Substitutions in a minibinder against a YbiH-type C-terminal domain

The target is a transcription regulator YbiH C-terminal domain-containing protein from an Alphaproteobacteria bacterium.

Target sequence: MSAAIRGIFENFVSAEFLRDLVDPQLHLLMSAVRDSTVAFDRVMSGHIGLLIDAWVPLVAAATGQPEEAEETQLRAITILNLVMSASLSQPLVRRRLARTETDATISRLTAENITRAVLGMLDLPQIKSAGDGALPSGDFIETL

Starting binder sequence: SFGDMSDEEARELLREVMRRVGRVNLELLAELAEYFRREGDPELEREARETYARARRFFARFD

The two are predicted to dock like this:
Amino acid sequence: MSAAIRGIFENFVSAEFLRDLVDPQLHLLMSAVRDSTVAFDRVMSGHIGLLIDAWVPLVAAATGQPEEAEETQLRAITILNLVMSASLSQPLVRRRLARTETDATISRLTAENITRAVLGMLDLPQIKSAGDGALPSGDFIETL
Amino acid sequence: SFGDMSDEEARELLREVMRRVGRVNLELLAELAEYFRREGDPELEREARETYARARRFFARFD
Repeated sequence: MSAAIRGIFENFVSAEFLRDLVDPQLHLLMSAVRDSTVAFDRVMSGHIGLLIDAWVPLVAAATGQPEEAEETQLRAITILNLVMSASLSQPLVRRRLARTETDATISRLTAENITRAVLGMLDLPQIKSAGDGALPSGDFIETL
Repeated sequence: SFGDMSDEEARELLREVMRRVGRVNLELLAELAEYFRREGDPELEREARETYARARRFFARFD
């Protein structure tokens, strides 16, 4: 059970996903929002709601709670926020780590931290790091 | 975790979640590309279209 879920999140919340999809998408969203609050209403609130709704069945199944429960809804919102935070926090991360840009090591460690937090939102065991941030074994990949 | 679900049932639930997430991401990116096209911003329109292509390839693994 948990190995299959960890394998999916390893493929979903990866350094590639954060760099190539999340970062550009948030850049585009913030550019549109700066231009118009109407663009914000059309793009953000409708699509953000649909993303939260997509996570709700997984949270409910993982925790044994109803979909409409406040805790289920708040955990689904938290999962979305964790994923978005990877991009939104980049300036702060660079400042705190004295970097001029986000390198592959920072992206990988960020993806690992988000994955650990998401597993916690699903009441699942944490992913064990193999040494200095090595990825889990390949059997998680095989379960997808 | 996941109560009485089999591994196969949990896998299917997660793939369905990923398909829904992918669909919403693609819809958002398509809408952003159209928004920047209408505003006359070809650089951001191109970025939105390139991101859409990457997202389509990424999420295809869950089809």

Every structure here, and every gain, loss or lack of effect, is a computational estimate rather than a measurement.

The first variant puts histidine in place of the binder's Arg20 and phenylalanine in place of Tyr35, both in its first helix. Arg20 hydrogen-bonds to the backbone of target Asp53 and rests on Ala54, while Tyr35 lies against target Ala32 and Ala39 and hydrogen-bonds to Asp35. Note: the pair is expected to weaken the complex with the target. Both new rings keep surface contact, but both hydrogen bonds disappear, which may together account for the loss. The starting design stays.

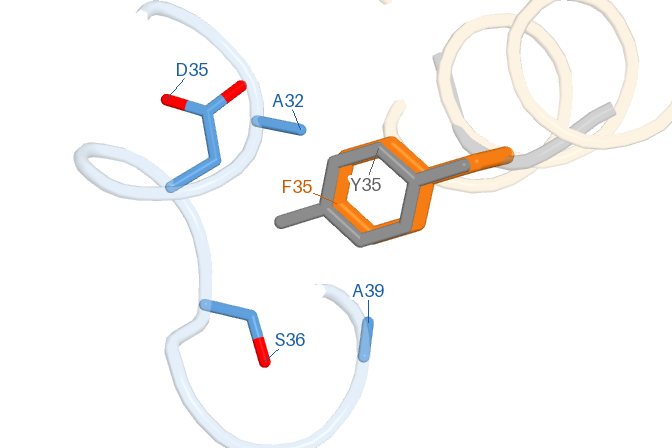
Phenylalanine (orange) in place of binder Tyr35 (gray), with target Ala32, Asp35, Ser36 and Ala39 in blue. The close-ups each come from a single predicted structure, whose polar contacts are dashed; the text counts only contacts that most of the models share.

In the binder's second helix, histidine goes in place of Glu47, which leans on target Leu28, and glutamine in place of Arg61, which hydrogen-bonds to target Asn11. What this does, basically, is leave predicted binding as it was. His47 keeps the leucine contact and Gln61 only grazes the asparagine, so that hydrogen bond seems to matter little. Neither is kept.

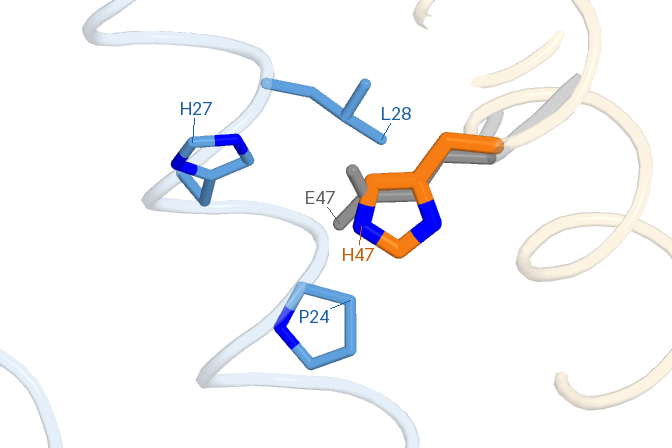
Histidine in place of binder Glu47, near target Pro24, His27 and Leu28.

Next come leucine in place of the binder's Phe36, which covers target Leu28, Ser31 and Ala32, and proline in place of Arg61, the partner of target Asn11. Introducing these into the binder lowers its predicted affinity for the target. Leu36 hardly reaches the patch, and Pro61 makes no lasting contact. Thinner packing, a helix strained by proline, or both could be responsible, and both substitutions are dropped.

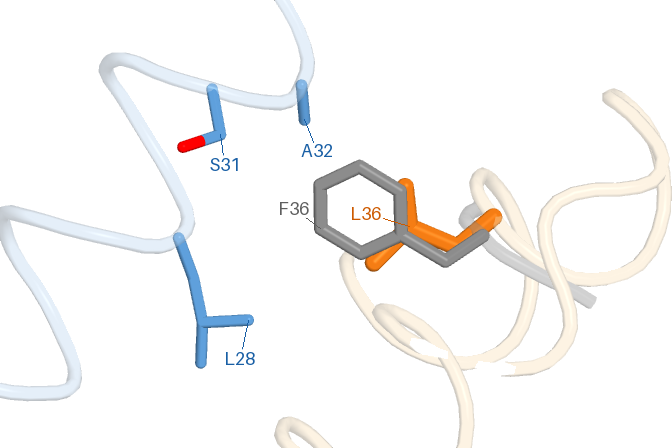
Leucine in place of binder Phe36, beside target Leu28, Ser31 and Ala32.

Another variant has valine in place of Phe2, in the binder's opening loop, and methionine in place of Leu32. Phe2 nestles among target Met1, Ile5, Leu58, Ala61, Ala62 and Leu124, and Leu32 meets target Leu28 and Leu29. Once this variant is adopted, the modelled binder holds the target about as before. Met32 keeps both leucine contacts. Val2 reaches only target Ala62 and Gly64, but binder Met5 now also touches Ala62, so the loop may be adapting. The starting design remains the best so far.

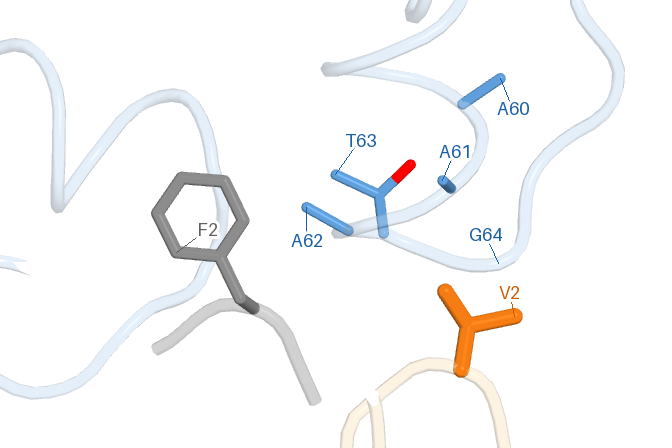
Valine in place of binder Phe2, near target Ala61, Ala62 and Gly64, with the old binder overlaid on the new pose.

Serine now goes in place of the binder's Glu27, which skims target His47, and tyrosine in place of Phe59, which rests on target Phe12. Note: these substitutions are expected to strengthen the complex. Ser27 hydrogen-bonds to target His47, as does the backbone of binder Leu28, while Tyr59 only brushes target Phe12 and Phe17. A short hydroxyl side chain may suit the histidine, though its effect cannot be separated from the tyrosine's. Both are carried forward in the best design so far.

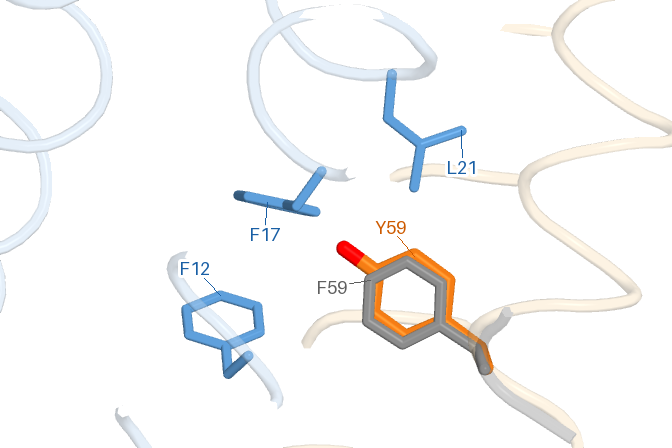
Tyrosine in place of binder Phe59, near target Phe12, Phe17 and Leu21.

On that background, glutamate goes in place of the binder's Phe2 and asparagine in place of Phe58. Phe2 sits in its nonpolar cluster, with a backbone hydrogen bond to target Ala61, and Phe58, in the second helix, lies on target Phe12, Phe17 and Leu21. What the pair does, basically, is leave computed binding about level. Glu2 retains only target Leu124, and Asn58 loses Phe12. The contacts do not readily explain why losing two rings costs so little. Neither substitution is retained.

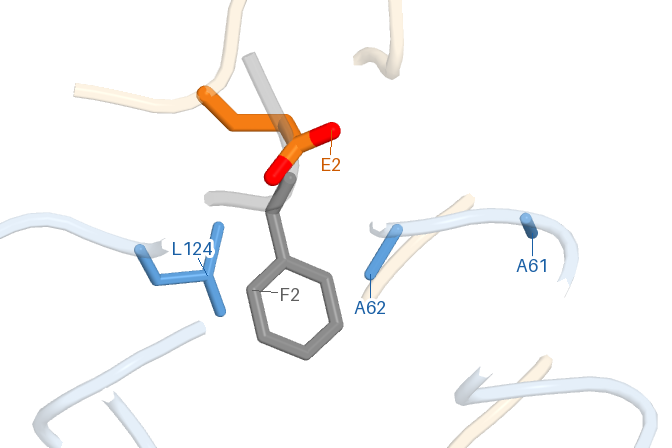
Glutamate in place of binder Phe2, near target Ala61, Ala62 and Leu124, with the old binder overlaid on the new pose.

The next variant has glutamate in place of Leu14 and phenylalanine in place of Val17, a turn apart on the binder's first helix. Leu14 fits against target Ile5, Ile8, Phe9 and Leu58, and Val17 against target Trp55. Introducing them lowers the binder's predicted affinity. Phe17 spreads over more of the target, but Glu14 keeps only Ile8 of the old partners and hydrogen-bonds to target Asn11. A charge probably serves this greasy patch poorly. The variant is set aside.

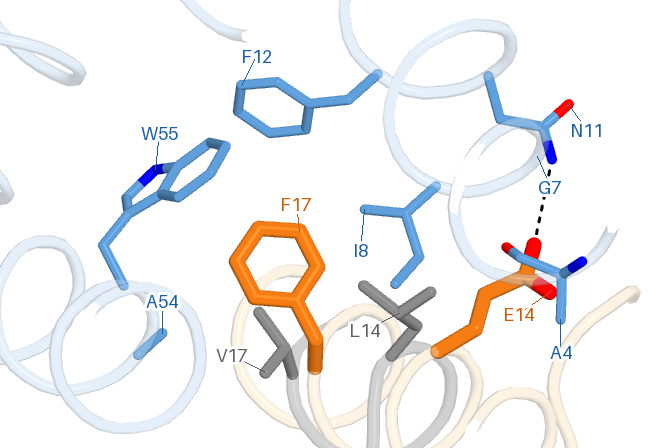
Glutamate in place of binder Leu14 and phenylalanine in place of Val17, near target Ile8, Asn11, Phe12 and Trp55.

Along the same binder helix, glutamate goes in place of Leu13, which touches target Leu58, and isoleucine in place of Val21, which touches target Trp55. With this variant adopted, the binder is predicted to bind as before. Glu13 has only slight contact with the target, while Ile21 keeps the tryptophan and adds target Leu51. A small loss and a small gain may cancel. The best design so far is unchanged.

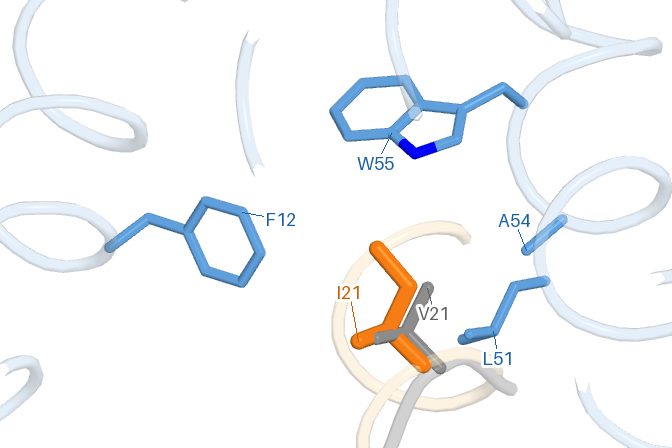
Isoleucine in place of binder Val21, near target Phe12, Leu51, Ala54 and Trp55.

Threonine goes in place of the binder's loop residue Ser6, and tyrosine in place of Arg61. In the best design so far, these only graze target Met1 and Asn11, respectively. Note: the pair is expected to leave the complex essentially unchanged. The new side chains touch the same residues just as lightly, suggesting that both positions are peripheral. Neither is kept.

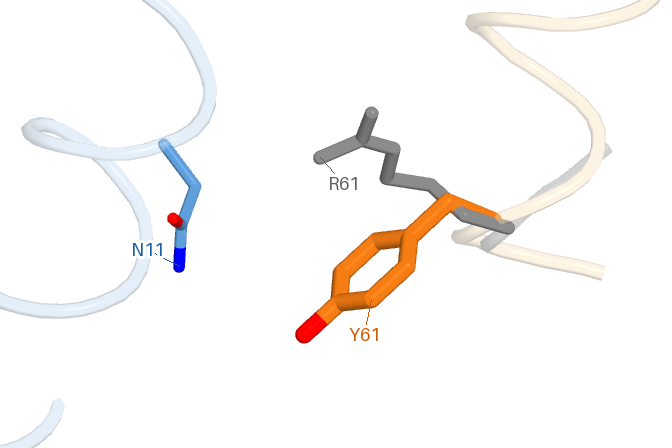
Tyrosine in place of binder Arg61, near target Asn11.

Next are glycine in place of the binder's Ser1, whose backbone hydrogen-bonds to that of target Ala62, and aspartate in place of Asn25, which hydrogen-bonds to target Gln25. What they do, basically, is leave predicted binding where it was. Gly1 has no stable partner, and Asp25 lies loosely near target Gln25 and Leu51. Both hydrogen bonds appear dispensable, and the variant is not taken up.

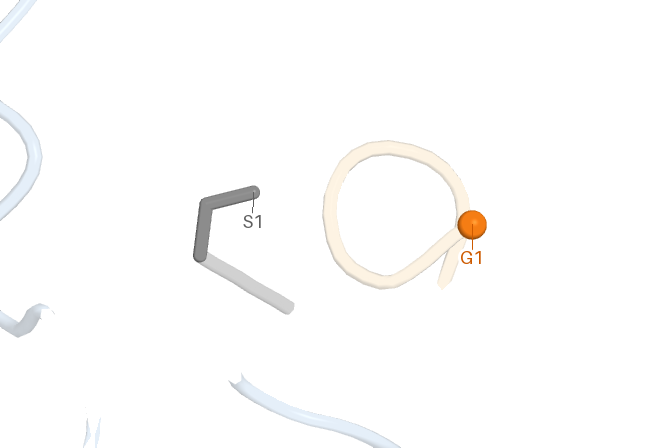
Glycine in place of binder Ser1, with the old binder overlaid on the new pose and no target residue near enough to draw.

Phenylalanine in place of the binder's Val17, the neighbor of target Trp55, returns with arginine in place of Ser27, the hydrogen-bond partner of target His47. Introducing this pair keeps the computed affinity about the same. Phe17 contacts target Phe12, Ala54, Trp55 and Leu58, while Arg27 loses the hydrogen bond. Extra packing may offset that loss, and the tolerance of Phe17 here points toward Glu14 as the earlier liability. Neither substitution is carried forward.

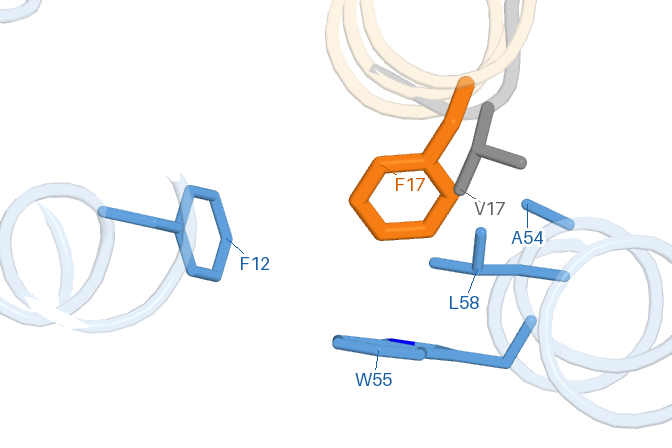
Phenylalanine in place of binder Val17, among target Phe12, Ala54, Trp55 and Leu58.

Valine goes in place of the binder's Asn25, hydrogen-bonded to target Gln25, and histidine in place of Tyr35, which lies on target Ala32 and Ala39. Once they are in, the modelled binder grips the target much as before. Val25 makes only faint contact. His35 hydrogen-bonds to target Asp35 and Arg42, but binder Glu39 now sits near the like-charged Asp35, which may cancel any benefit. The best design so far stands.

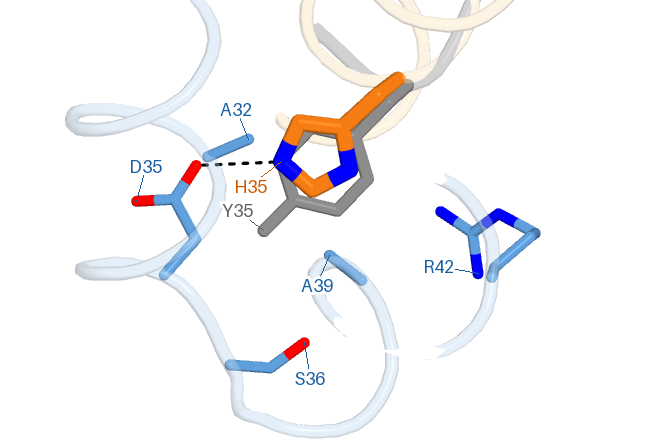
Histidine in place of binder Tyr35, near target Ala32, Asp35, Ala39 and Arg42.

Histidine in place of the binder's Tyr35, over target Ala32 and Ala39, is now paired with tyrosine in place of Phe58, over target Phe12, Phe17 and Leu21. Note: this combination is expected to strengthen the complex. Tyr58 keeps all the ring's contacts and adds a hydrogen bond to the backbone of target Phe12. His35 settles against target Ala32 and Phe40, and binder Leu32 also reaches Phe40. Since His35 brought no gain alongside Val25, the new hydroxyl is the likelier cause, though it is not tested alone. Both substitutions join the best design so far.

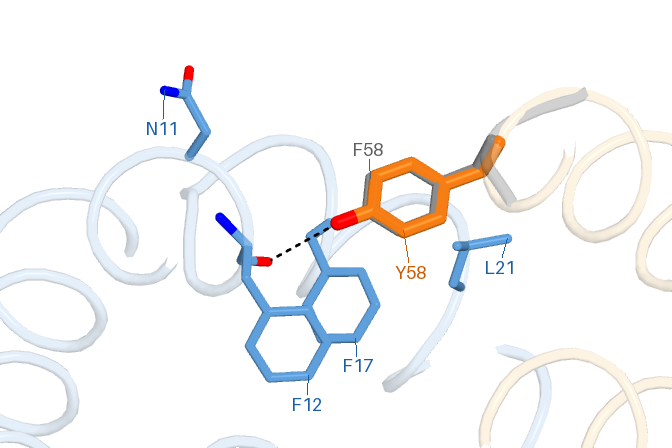
Tyrosine in place of binder Phe58, beside target Asn11, Phe12, Phe17 and Leu21.

The following variant has leucine in place of the binder's Ala10, which touches target Ile5, and glycine in place of Leu14, which meets target Ile5, Ile8, Phe9 and Leu58. What this does, basically, is reduce predicted binding. Leu10 contacts target Ala4 instead, and Gly14 scarcely reaches Ile8. Glycine leaves the patch unfilled and may loosen the helix. As with glutamate, losing this leucine is the probable cost. Both are discarded.

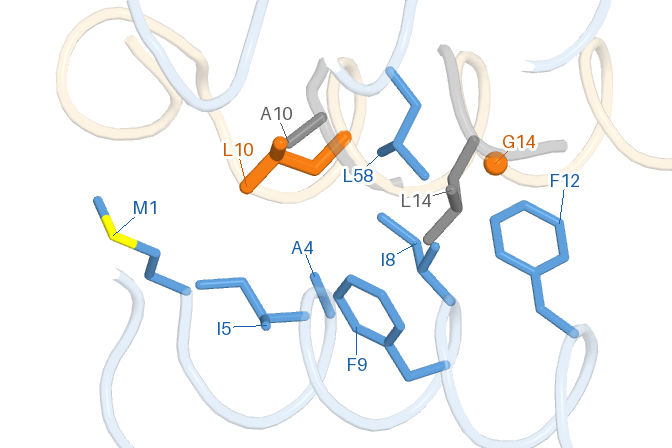
Leucine in place of binder Ala10 and glycine in place of Leu14, near target Ala4, Ile5, Ile8, Phe9 and Leu58.

Glutamate goes in place of the binder's Val17, on target Trp55, and proline in place of Leu28, on target Leu29 and His47. Introducing these sharply lowers the predicted affinity. The binder shifts on the target, Glu17 lies against target Ile8 and Leu58, and Pro28 barely reaches His47. A charge on a nonpolar face and a proline inside the long helix are both plausible causes. Neither is kept.

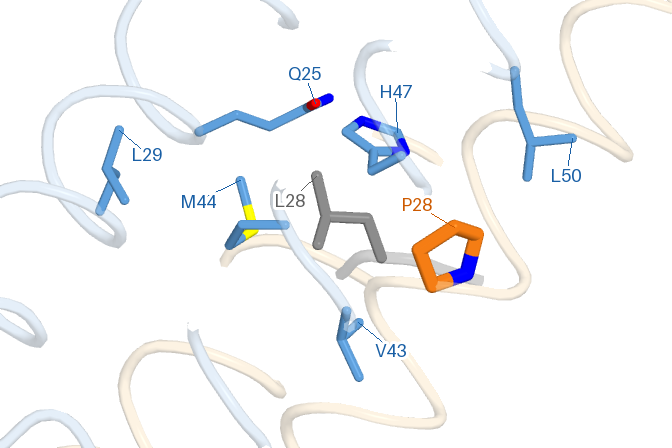
Proline in place of binder Leu28, near target Leu29, Val43 and His47.

Next, phenylalanine goes in place of the binder's Arg15, which brushes target Thr143 and Leu144, and alanine in place of Ser27, which hydrogen-bonds to target His47. Once this variant is adopted, the binder is predicted to bind more loosely. Phe15 finds no steady partner, and Ala27 has no hydroxyl to offer the histidine. Losing that bond without added packing may explain the drop, although the unpartnered ring could contribute. The variant is dropped.

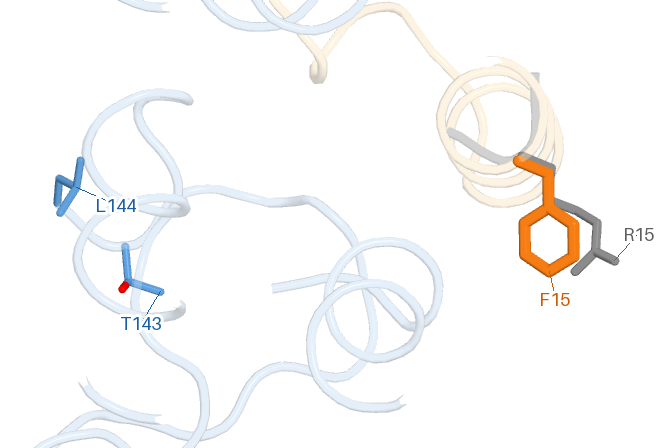
Phenylalanine in place of binder Arg15, near target Thr143 and Leu144.

Lysine goes in place of the binder's Arg20, which contacts target Ala54 and the backbone of Asp53, and methionine in place of Leu28, which contacts target Leu29 and His47. Note: the pair is expected to leave the complex about as stable. Lys20 loses the backbone hydrogen bond, while Met28 extends to target Val43 and Met44 and the binder's contacts with target Phe40 lapse. These changes may balance, and neither substitution is retained.

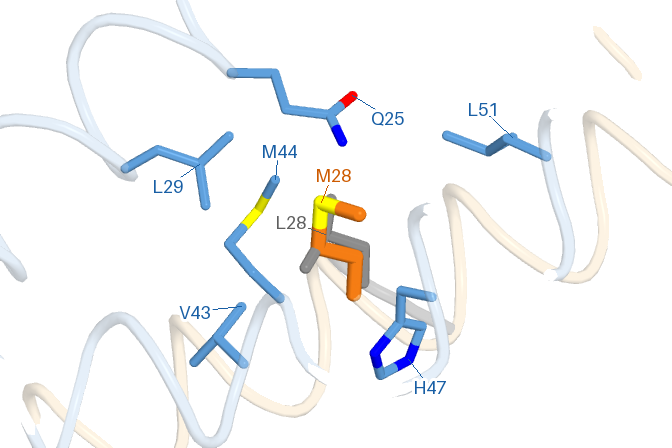
Methionine in place of binder Leu28, among target Leu29, Val43, Met44 and His47.

The best design overall carries Ser27, His35, Tyr58 and Tyr59. It is predicted to bind far better than the starting design, with a confidently modelled interface.

Final binder sequence: SFGDMSDEEARELLREVMRRVGRVNLSLLAELAEHFRREGDPELEREARETYARARRYYARFD

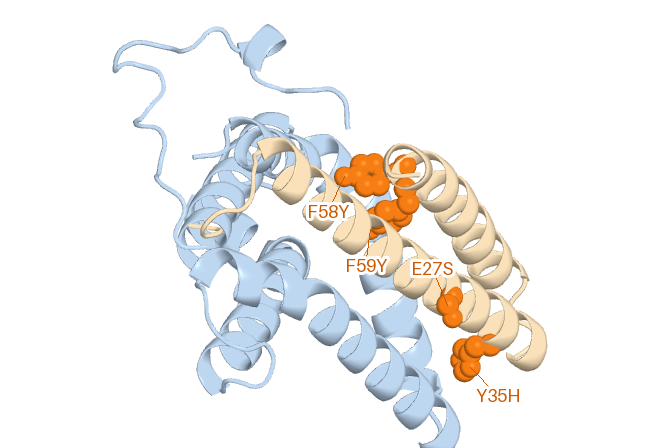
The final complex, with the target pale blue, the binder pale orange and the side chains that differ from the start as orange spheres.

The predictions favor an unbroken first helix with a nonpolar face. That means leucine at binder position 14 for target Ile5, Ile8, Phe9 and Leu58, and hydrophobic side chains at 17 and 21 for target Trp55. Farther along, leucine or methionine suits binder positions 28 and 32 around target Leu29, and phenylalanine suits 36 over target Leu28 and Ala32.

Around this core, the predictions favor serine at binder position 27 for target His47, and tyrosine at 58 to cover target Phe12, Phe17 and Leu21 while bonding to the Phe12 backbone. These arrive with Tyr59 and His35, respectively, so the credit is shared. Binder positions 1, 2, 6, 25 and 47 look forgiving. The substitutions to avoid, each seen only in a pair, are acidic residues at 14 or 17, glycine at 14, a smaller side chain at 36, and proline in either helix.